The site on this bacterial metal-dependent hydrolase poses a mixed chemical problem. Phenylalanine, proline, leucine and methionine side chains lie among arginines and acidic residues, so a binder has to cover nonpolar surface while accommodating the charges beside it. The binder here is a nanobody of 125 residues.

Target sequence: MIDTNVSLFRWPFRRLIGDDPAELVARLRKKGVKQAWAASFEGLFCRDVAGVNARLAAACREHGRNFLVPFGCVNPKLPGWQEDLRRCHEIHHMPGIRLHPNYHGYTLADPAFAELVRMAAGRGMLVQIALSMEDPRTQFPLMQVPPVDPTPLADLLPQFPKLRLVLLNAGYWGGAVTPHIRNIREAGNAWFDIAMNERVGGLARLIDETSSARVVFGSHYPFFYFESALLKVRGAGIPHDQELAITEGNARALLNDHA

Starting nanobody: QVQLVETGGGLVQAGGSLRLSCAASGRTISNYAVAWFRQAPGTEREFVALIFDRGIAAYADSVKGRFVISRDNDKNMAYLQMNSLKSEDTAIYYCGAVEDVNLDKLFSVEGYDYWGQGTQVTVSS

Residues are numbered sequentially along each chain, not by an antibody scheme. Every structure, and every gain, loss or lack of change in binding, is estimated by computation rather than measured.

In the starting model, the nanobody's CDR2 loop lays Phe52, Ile56 and Ala58 against the target's Phe13. From CDR3, Leu103, Leu106 and Phe107 gather around the target's Pro12, while Asn31 of CDR1 and Asp53 of CDR2 engage the target's Arg47. Each design is made from, and compared with, the best one so far, called the working design. Mutations are always in the nanobody.

## Design 1: positions 53, 54 and 109

Mutating Asp53 to Asn, Arg54 to Gln and Val109 to Pro is predicted to impair binding. Asp53 forms a salt bridge with the target's Arg47, which the neutral Asn only grazes. Gln54 gains a hydrogen bond to the backbone of the target's Tyr103, and the nanobody's Val101 meets the target's Phe45. Position 109 makes no lasting contact in either form. The lost charge pair is a plausible cause, though it is not isolated here. The starting sequence remains the working design.

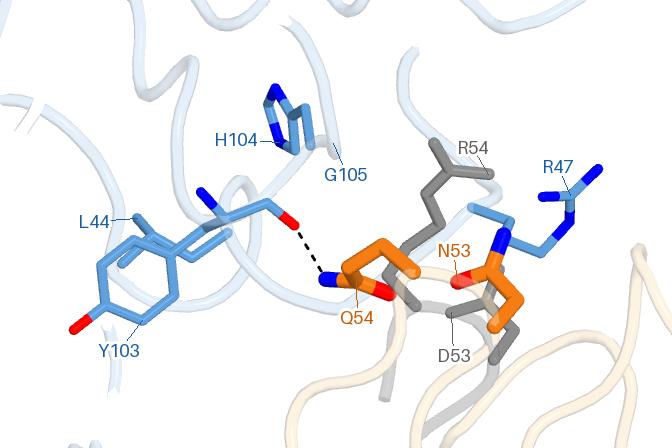
Arg54 to Gln and Asp53 to Asn near the target's Arg47, Tyr103 and His104, with old side chains gray, new ones orange and target residues blue. The close-ups each come from a single predicted structure, whose polar contacts are dashed; only those that persist from model to model count as bonds in the text.

## Design 2: position 53

Asp53 to Trp, on its own, is predicted to impair binding. The variant cannot be placed reliably on the target, so its contacts are unknown. Like Asn, Trp has no negative charge to offer the target's Arg47, and the two results together suggest that the salt bridge matters. Asp53 stays.

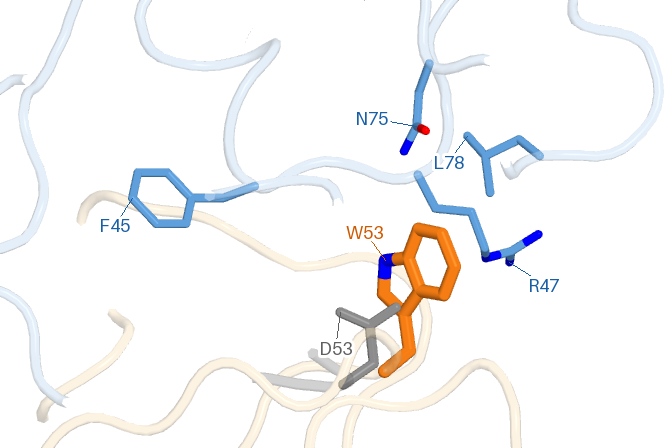
Asp53 to Trp, with the target's Phe45, Arg47, Asn75 and Leu78.

## Design 3: positions 31, 54 and 106

Together, Asn31 to Leu, Arg54 to Asn and Leu106 to Pro are predicted to impair binding severely, and no dependable model of the complex emerges. Leu cannot reproduce the hydrogen bond from Asn31 to the target's Arg47. Pro replaces a side chain that rests on the target's Pro12 and may also distort CDR3. Arg54 has only marginal contacts at this stage. The loss cannot be assigned to one mutation, and none is kept.

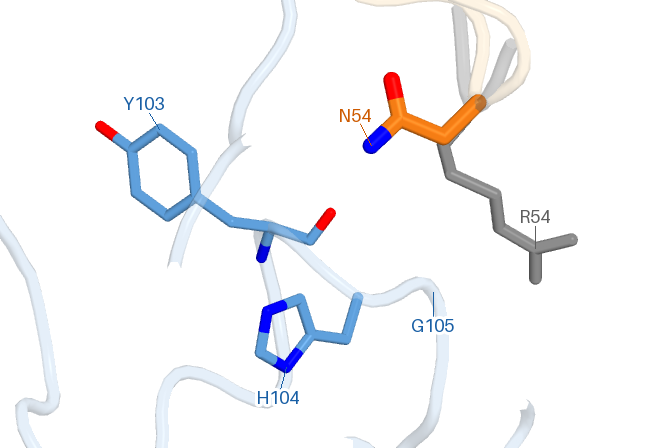
Arg54 to Asn beside the target's Tyr103, His104 and Gly105, with the variant laid onto the earlier design's pose.

## Design 4: position 52

The single mutation Phe52 to Leu is predicted to impair binding sharply. Phe52 lies against the target's Phe13 and Phe45, forming an aromatic cluster, whereas the Leu variant has no trustworthy placement. Leu is also hydrophobic, so the size and flat face of the ring are probably what this spot requires. Phe52 is retained.

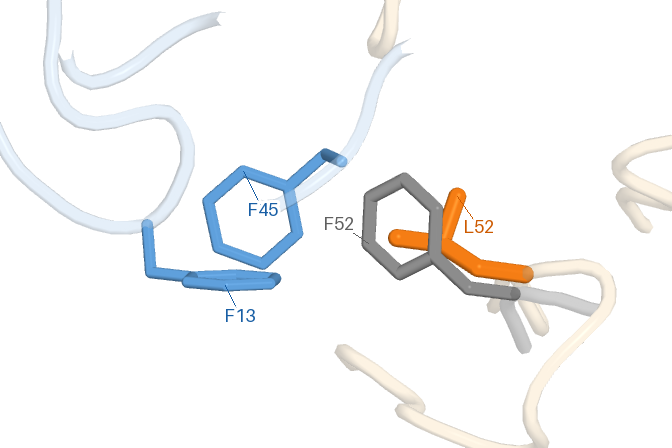
Phe52 to Leu next to the target's Phe13 and Phe45.

## Design 5: position 103

Leu103 to Phe is also predicted to impair binding by a wide margin. The nanobody's Leu103 nestles among the target's Pro12, Glu42, Phe45 and Cys46. With Phe, the binding mode becomes uncertain. A larger, rigid ring may not fit a space bounded on several sides, so Leu stays.

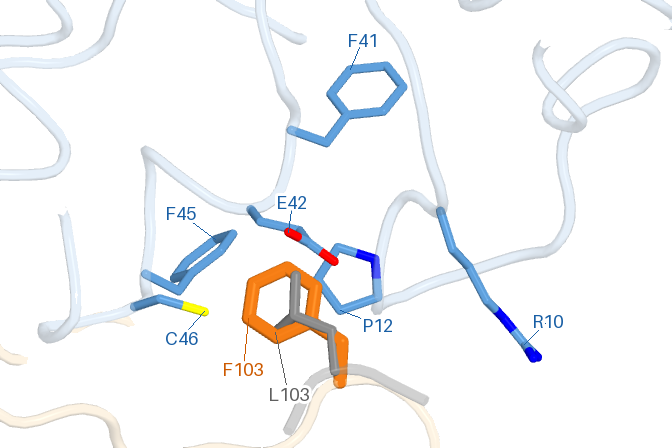
Leu103 to Phe among the target's Pro12, Glu42, Phe45 and Cys46.

## Design 6: positions 31, 104 and 107

The combination of Asn31 to Asp, Asp104 to Tyr and Phe107 to Tyr is predicted to improve binding greatly. Asp31 keeps its contact with the target's Arg47 and forms a salt bridge where Asn made a hydrogen bond. Asp104 hardly reaches the target's Arg10, but Tyr104 lies against that residue and hydrogen bonds to its backbone. Tyr107 preserves the ring contact with the target's Pro12 and adds a hydrogen bond to its backbone.

Tyrosine seems suited to this target loop, since its ring can cover side chains while its hydroxyl can reach exposed backbone. The share owed to each mutation is unknown. All three are carried forward as the new working design.

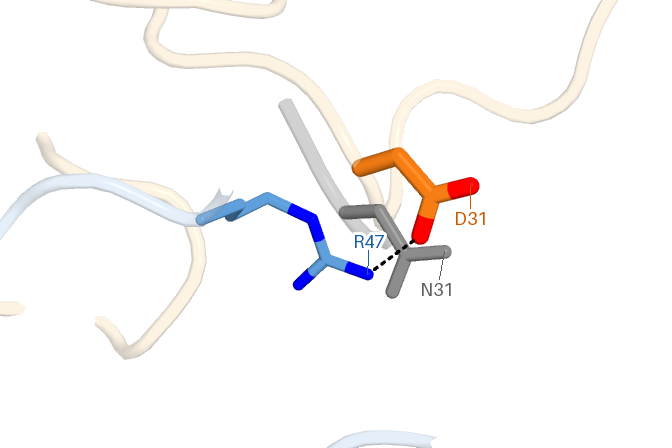
Asn31 to Asp beside the target's Arg47.

## Design 7: positions 54, 57 and 107

Changing Arg54 to Gln, Ala57 to Val and Tyr107 to Thr is predicted to impair binding heavily, leaving no reliable arrangement to inspect. Thr has a hydroxyl but lacks the reach and ring with which Tyr107 engages the target's Pro12. Val adds a branch where Ala57 skims the target's Phe13, Leu142 and Met143. Either could contribute, as could Gln54. Design 6 remains the working design.

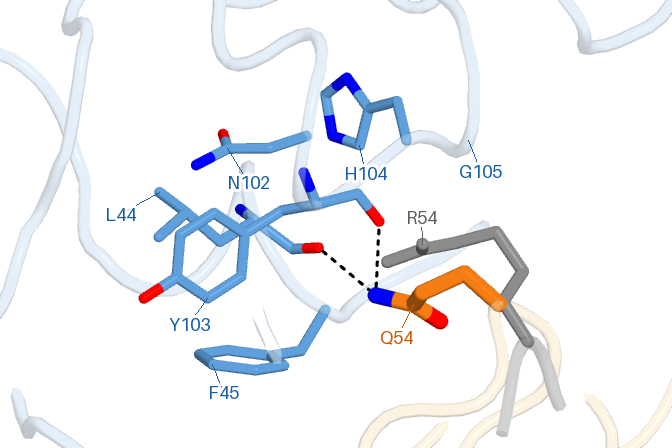
Arg54 to Gln near the target's Asn102, Tyr103, His104 and Gly105.

## Design 8: positions 31, 52 and 104

With Asp31 to Arg, Phe52 to Ala and Tyr104 to Gln, the design is predicted to impair binding severely. Its position on the target is unresolved, but the earlier contacts suggest reasons. Arg31 would set a positive charge against the target's Arg47, Ala52 would vacate the aromatic cluster, and Gln104 would remove the ring from the target's Arg10. The set is discarded.

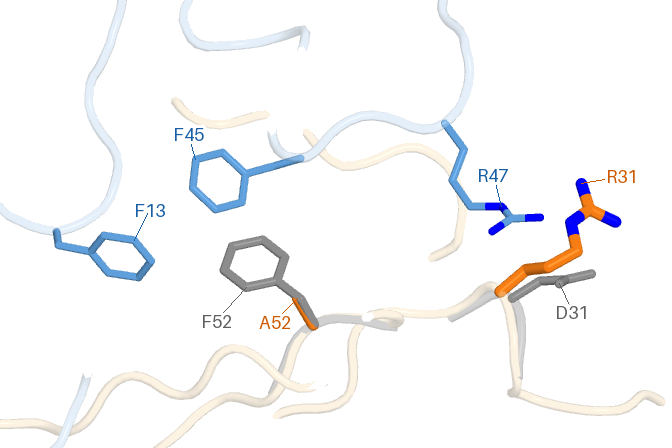
Asp31 to Arg and Phe52 to Ala, laid onto the earlier design's pose, with the target's Phe13, Phe45 and Arg47.

## Design 9: positions 31, 59 and 103

Asp31 to Glu, Tyr59 to Trp and Leu103 to Tyr are jointly predicted to impair binding strongly, and the modelled complex is unreliable. Glu keeps the charge facing the target's Arg47 but lengthens the side chain, and Trp enlarges a residue that just brushes the target's Leu142. Tyr103 puts a ring where Phe alone was poorly tolerated, making it the likeliest suspect. The working design is unchanged.

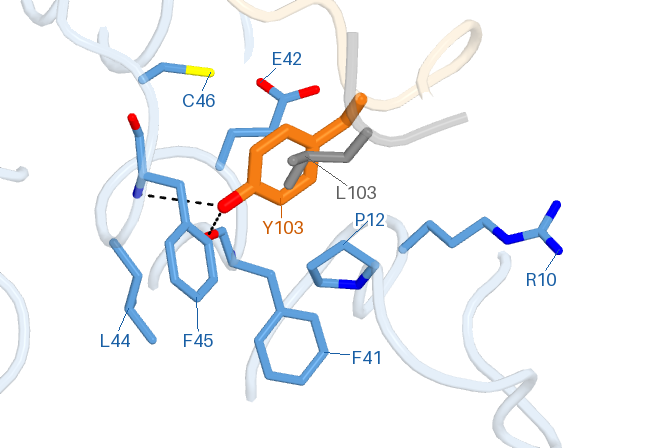
Leu103 to Tyr among the target's Arg10, Pro12, Glu42 and Phe45.

## Design 10: position 57

Ala57 to Leu is predicted to impair binding greatly. Ala57 sits at the margin of the target's Phe13, Leu142 and Met143, a surface that would seem to welcome a hydrophobic residue. The Leu variant, however, yields no credible placement. Its branched shape may crowd the site or disturb CDR2, although no contacts confirm this. Ala is kept.

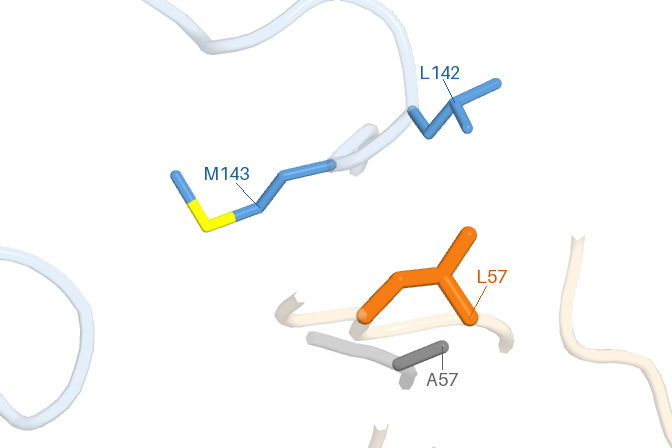
Ala57 to Leu facing the target's Leu142 and Met143.

## Design 11: positions 56, 57 and 104

Combining Ile56 to Pro, Ala57 to Gly and Tyr104 to Asp is predicted to impair binding sharply, with the geometry of the complex left in doubt. Ile56 touches the target's Phe13, Tyr103 and Val145, and Pro followed by Gly could both shrink that contact and reshape CDR2. Asp104 restores the residue that scarcely met the target's Arg10. These effects cannot be separated, and none of the mutations is adopted.

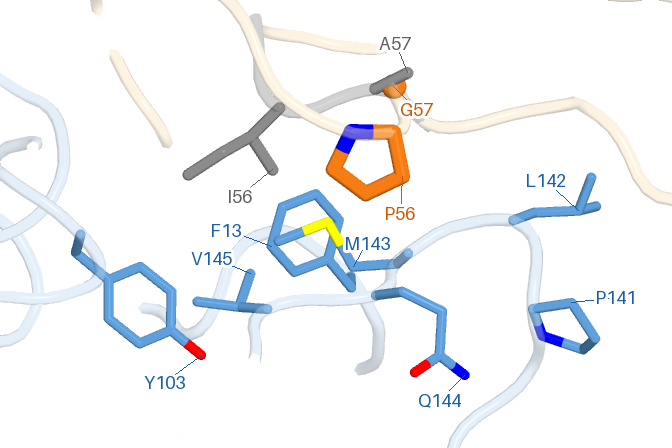
Ile56 to Pro and Ala57 to Gly, laid onto the earlier design's pose, near the target's Phe13, Tyr103, Leu142 and Val145.

## Design 12: positions 103, 104 and 106

The mutations Leu103 to Glu, Tyr104 to Asn and Leu106 to Phe are predicted to impair binding heavily. No dependable structure results. Glu103 would bring a negative charge close to the target's Phe45 and acidic Glu42. Asn104 gives up the ring on the target's Arg10, and Phe106 adds bulk at the target's Pro12. Any of these may be responsible, and design 6 stands.

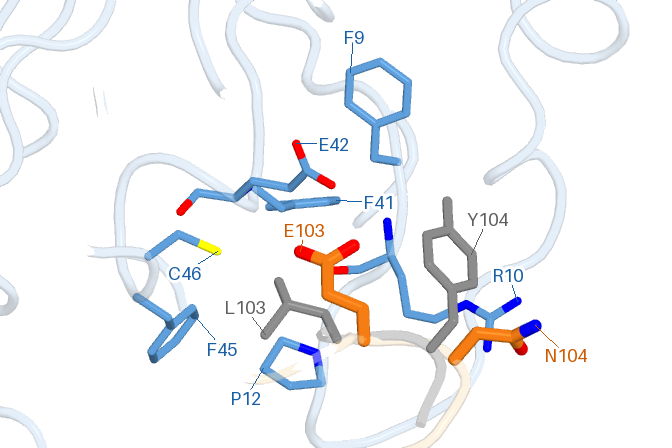
Leu103 to Glu and Tyr104 to Asn, laid onto the earlier design's pose, with the target's Arg10, Pro12, Glu42 and Phe45.

## Design 13: position 59

Tyr59 to Phe is predicted to leave binding essentially unchanged. Tyr59 only brushes the target's Leu142, and Phe makes no steady contact, so the hydroxyl appears to matter little in this setting. The nanobody's Val101 gains contact with the target's Phe45 without evident benefit. The mutation is not carried forward.

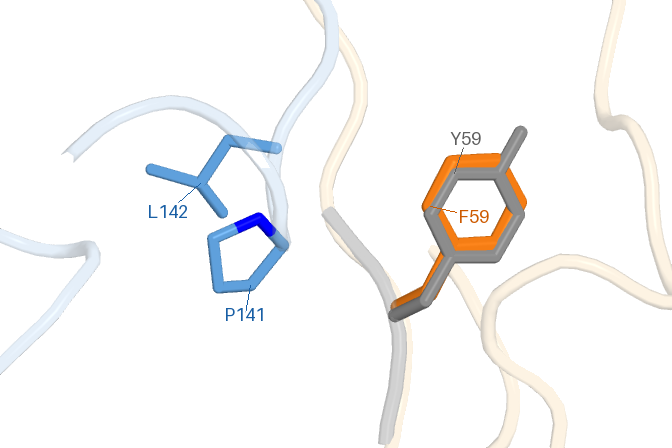
Tyr59 to Phe near the target's Pro141 and Leu142.

## Design 14: position 57

Ala57 to Met is predicted to improve binding. Met57 settles against the target's Leu142, which Ala barely reaches, and the nanobody's Val101 again meets the target's Phe45. Unlike Leu and Val, Met is unbranched and flexible, which may let it reach this nonpolar patch without crowding. This becomes the working design.

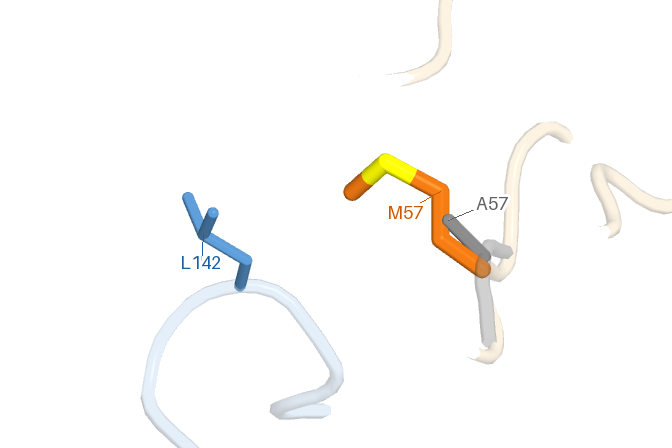
Ala57 to Met beside the target's Leu142.

## Design 15: position 59

Tyr59 to Phe, now alongside Met57, is predicted to improve binding. In the working design, Tyr59 has come to lie against the target's Phe140 and Met143. Phe59 keeps those contacts and adds the target's Leu142, while Met57 loses its hold on that residue. The nanobody's Tyr104 also recovers its hydrogen bond to the backbone of the target's Arg10.

The same mutation was neutral in design 13. Losing the hydroxyl probably helps only once the ring sits against hydrophobic side chains. Phe59 joins the working design.

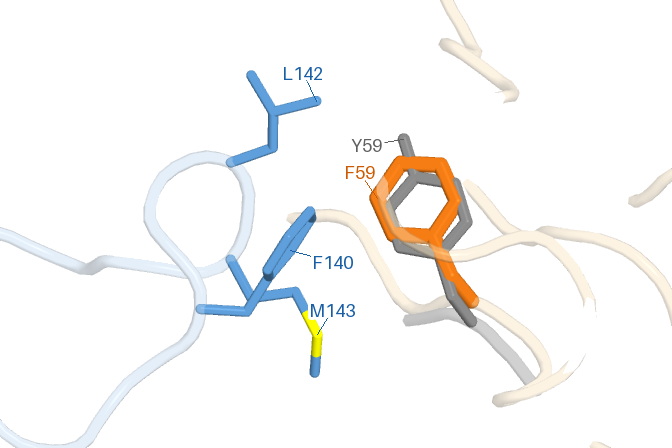
Tyr59 to Phe with the target's Phe140, Leu142 and Met143.

## Design 16: positions 52, 54 and 107

Phe52 to Leu, Arg54 to Tyr and Tyr107 to Gly together are predicted to impair binding severely, and the variant cannot be positioned with confidence. Leu52 was already costly alone. Arg54 by now hydrogen bonds to the backbone of the target's His104 and Gly105, an arrangement Tyr is unlikely to copy, and Gly107 has no side chain to offer the target's Pro12. The working design is retained.

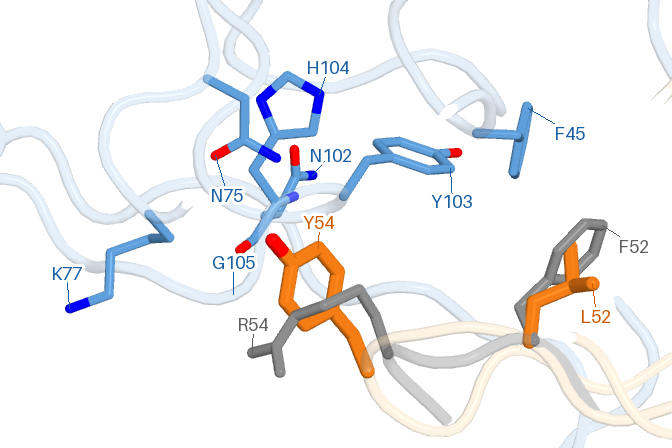
Arg54 to Tyr and Phe52 to Leu, laid onto the earlier design's pose, near the target's Phe45, His104 and Gly105.

## What the target favors

Design 15 is the best overall, carrying Asn31 to Asp, Ala57 to Met, Tyr59 to Phe, Asp104 to Tyr and Phe107 to Tyr. It is predicted to bind far better than the start, and its interface is modelled with confidence.

Final nanobody: QVQLVETGGGLVQAGGSLRLSCAASGRTISDYAVAWFRQAPGTEREFVALIFDRGIMAFADSVKGRFVISRDNDKNMAYLQMNSLKSEDTAIYYCGAVEDVNLYKLYSVEGYDYWGQGTQVTVSS

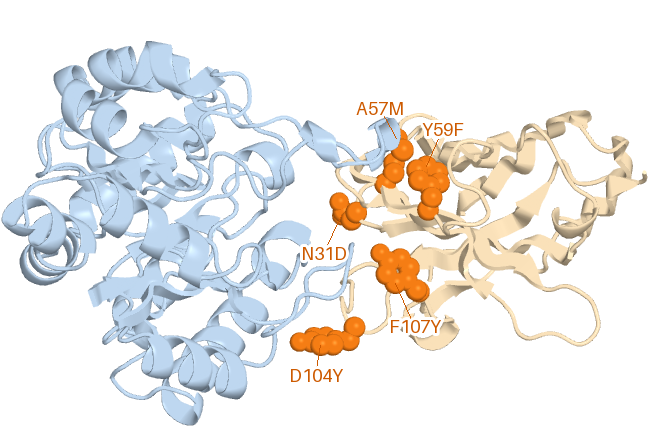
The whole final complex, with the target pale blue, the nanobody pale orange and side chains that differ from the start as orange spheres.

The predictions favor a closely fitted hydrophobic center. Nanobody position 52 prefers an aromatic ring against the target's Phe13 and Phe45, while position 103 prefers the aliphatic Leu between the target's Pro12 and Phe45. Ile56, Ala58, Val101 and Leu106 extend this surface, though none is tested alone. Near the target's Phe140, Leu142 and Met143, the favored pair is a flexible Met57 with a nonpolar Phe59, and framework residues Lys64 and Val68 add contact there.

Around this center, the predictions favor acidic Asp31 and Asp53 facing the target's Arg47, and Tyr104 and Tyr107 bonding to the backbone of the target's Arg10 and Pro12. The support for positions 31, 104 and 107 comes from combined mutations. The nanobody's Arg54 and Asp100 supply further backbone hydrogen bonds. On the same computed evidence, the changes to avoid are removing the charge at 53, shrinking the ring at 52, placing a ring at 103, putting the branched Leu at 57 and, less certainly, stripping the rings from 104 and 107.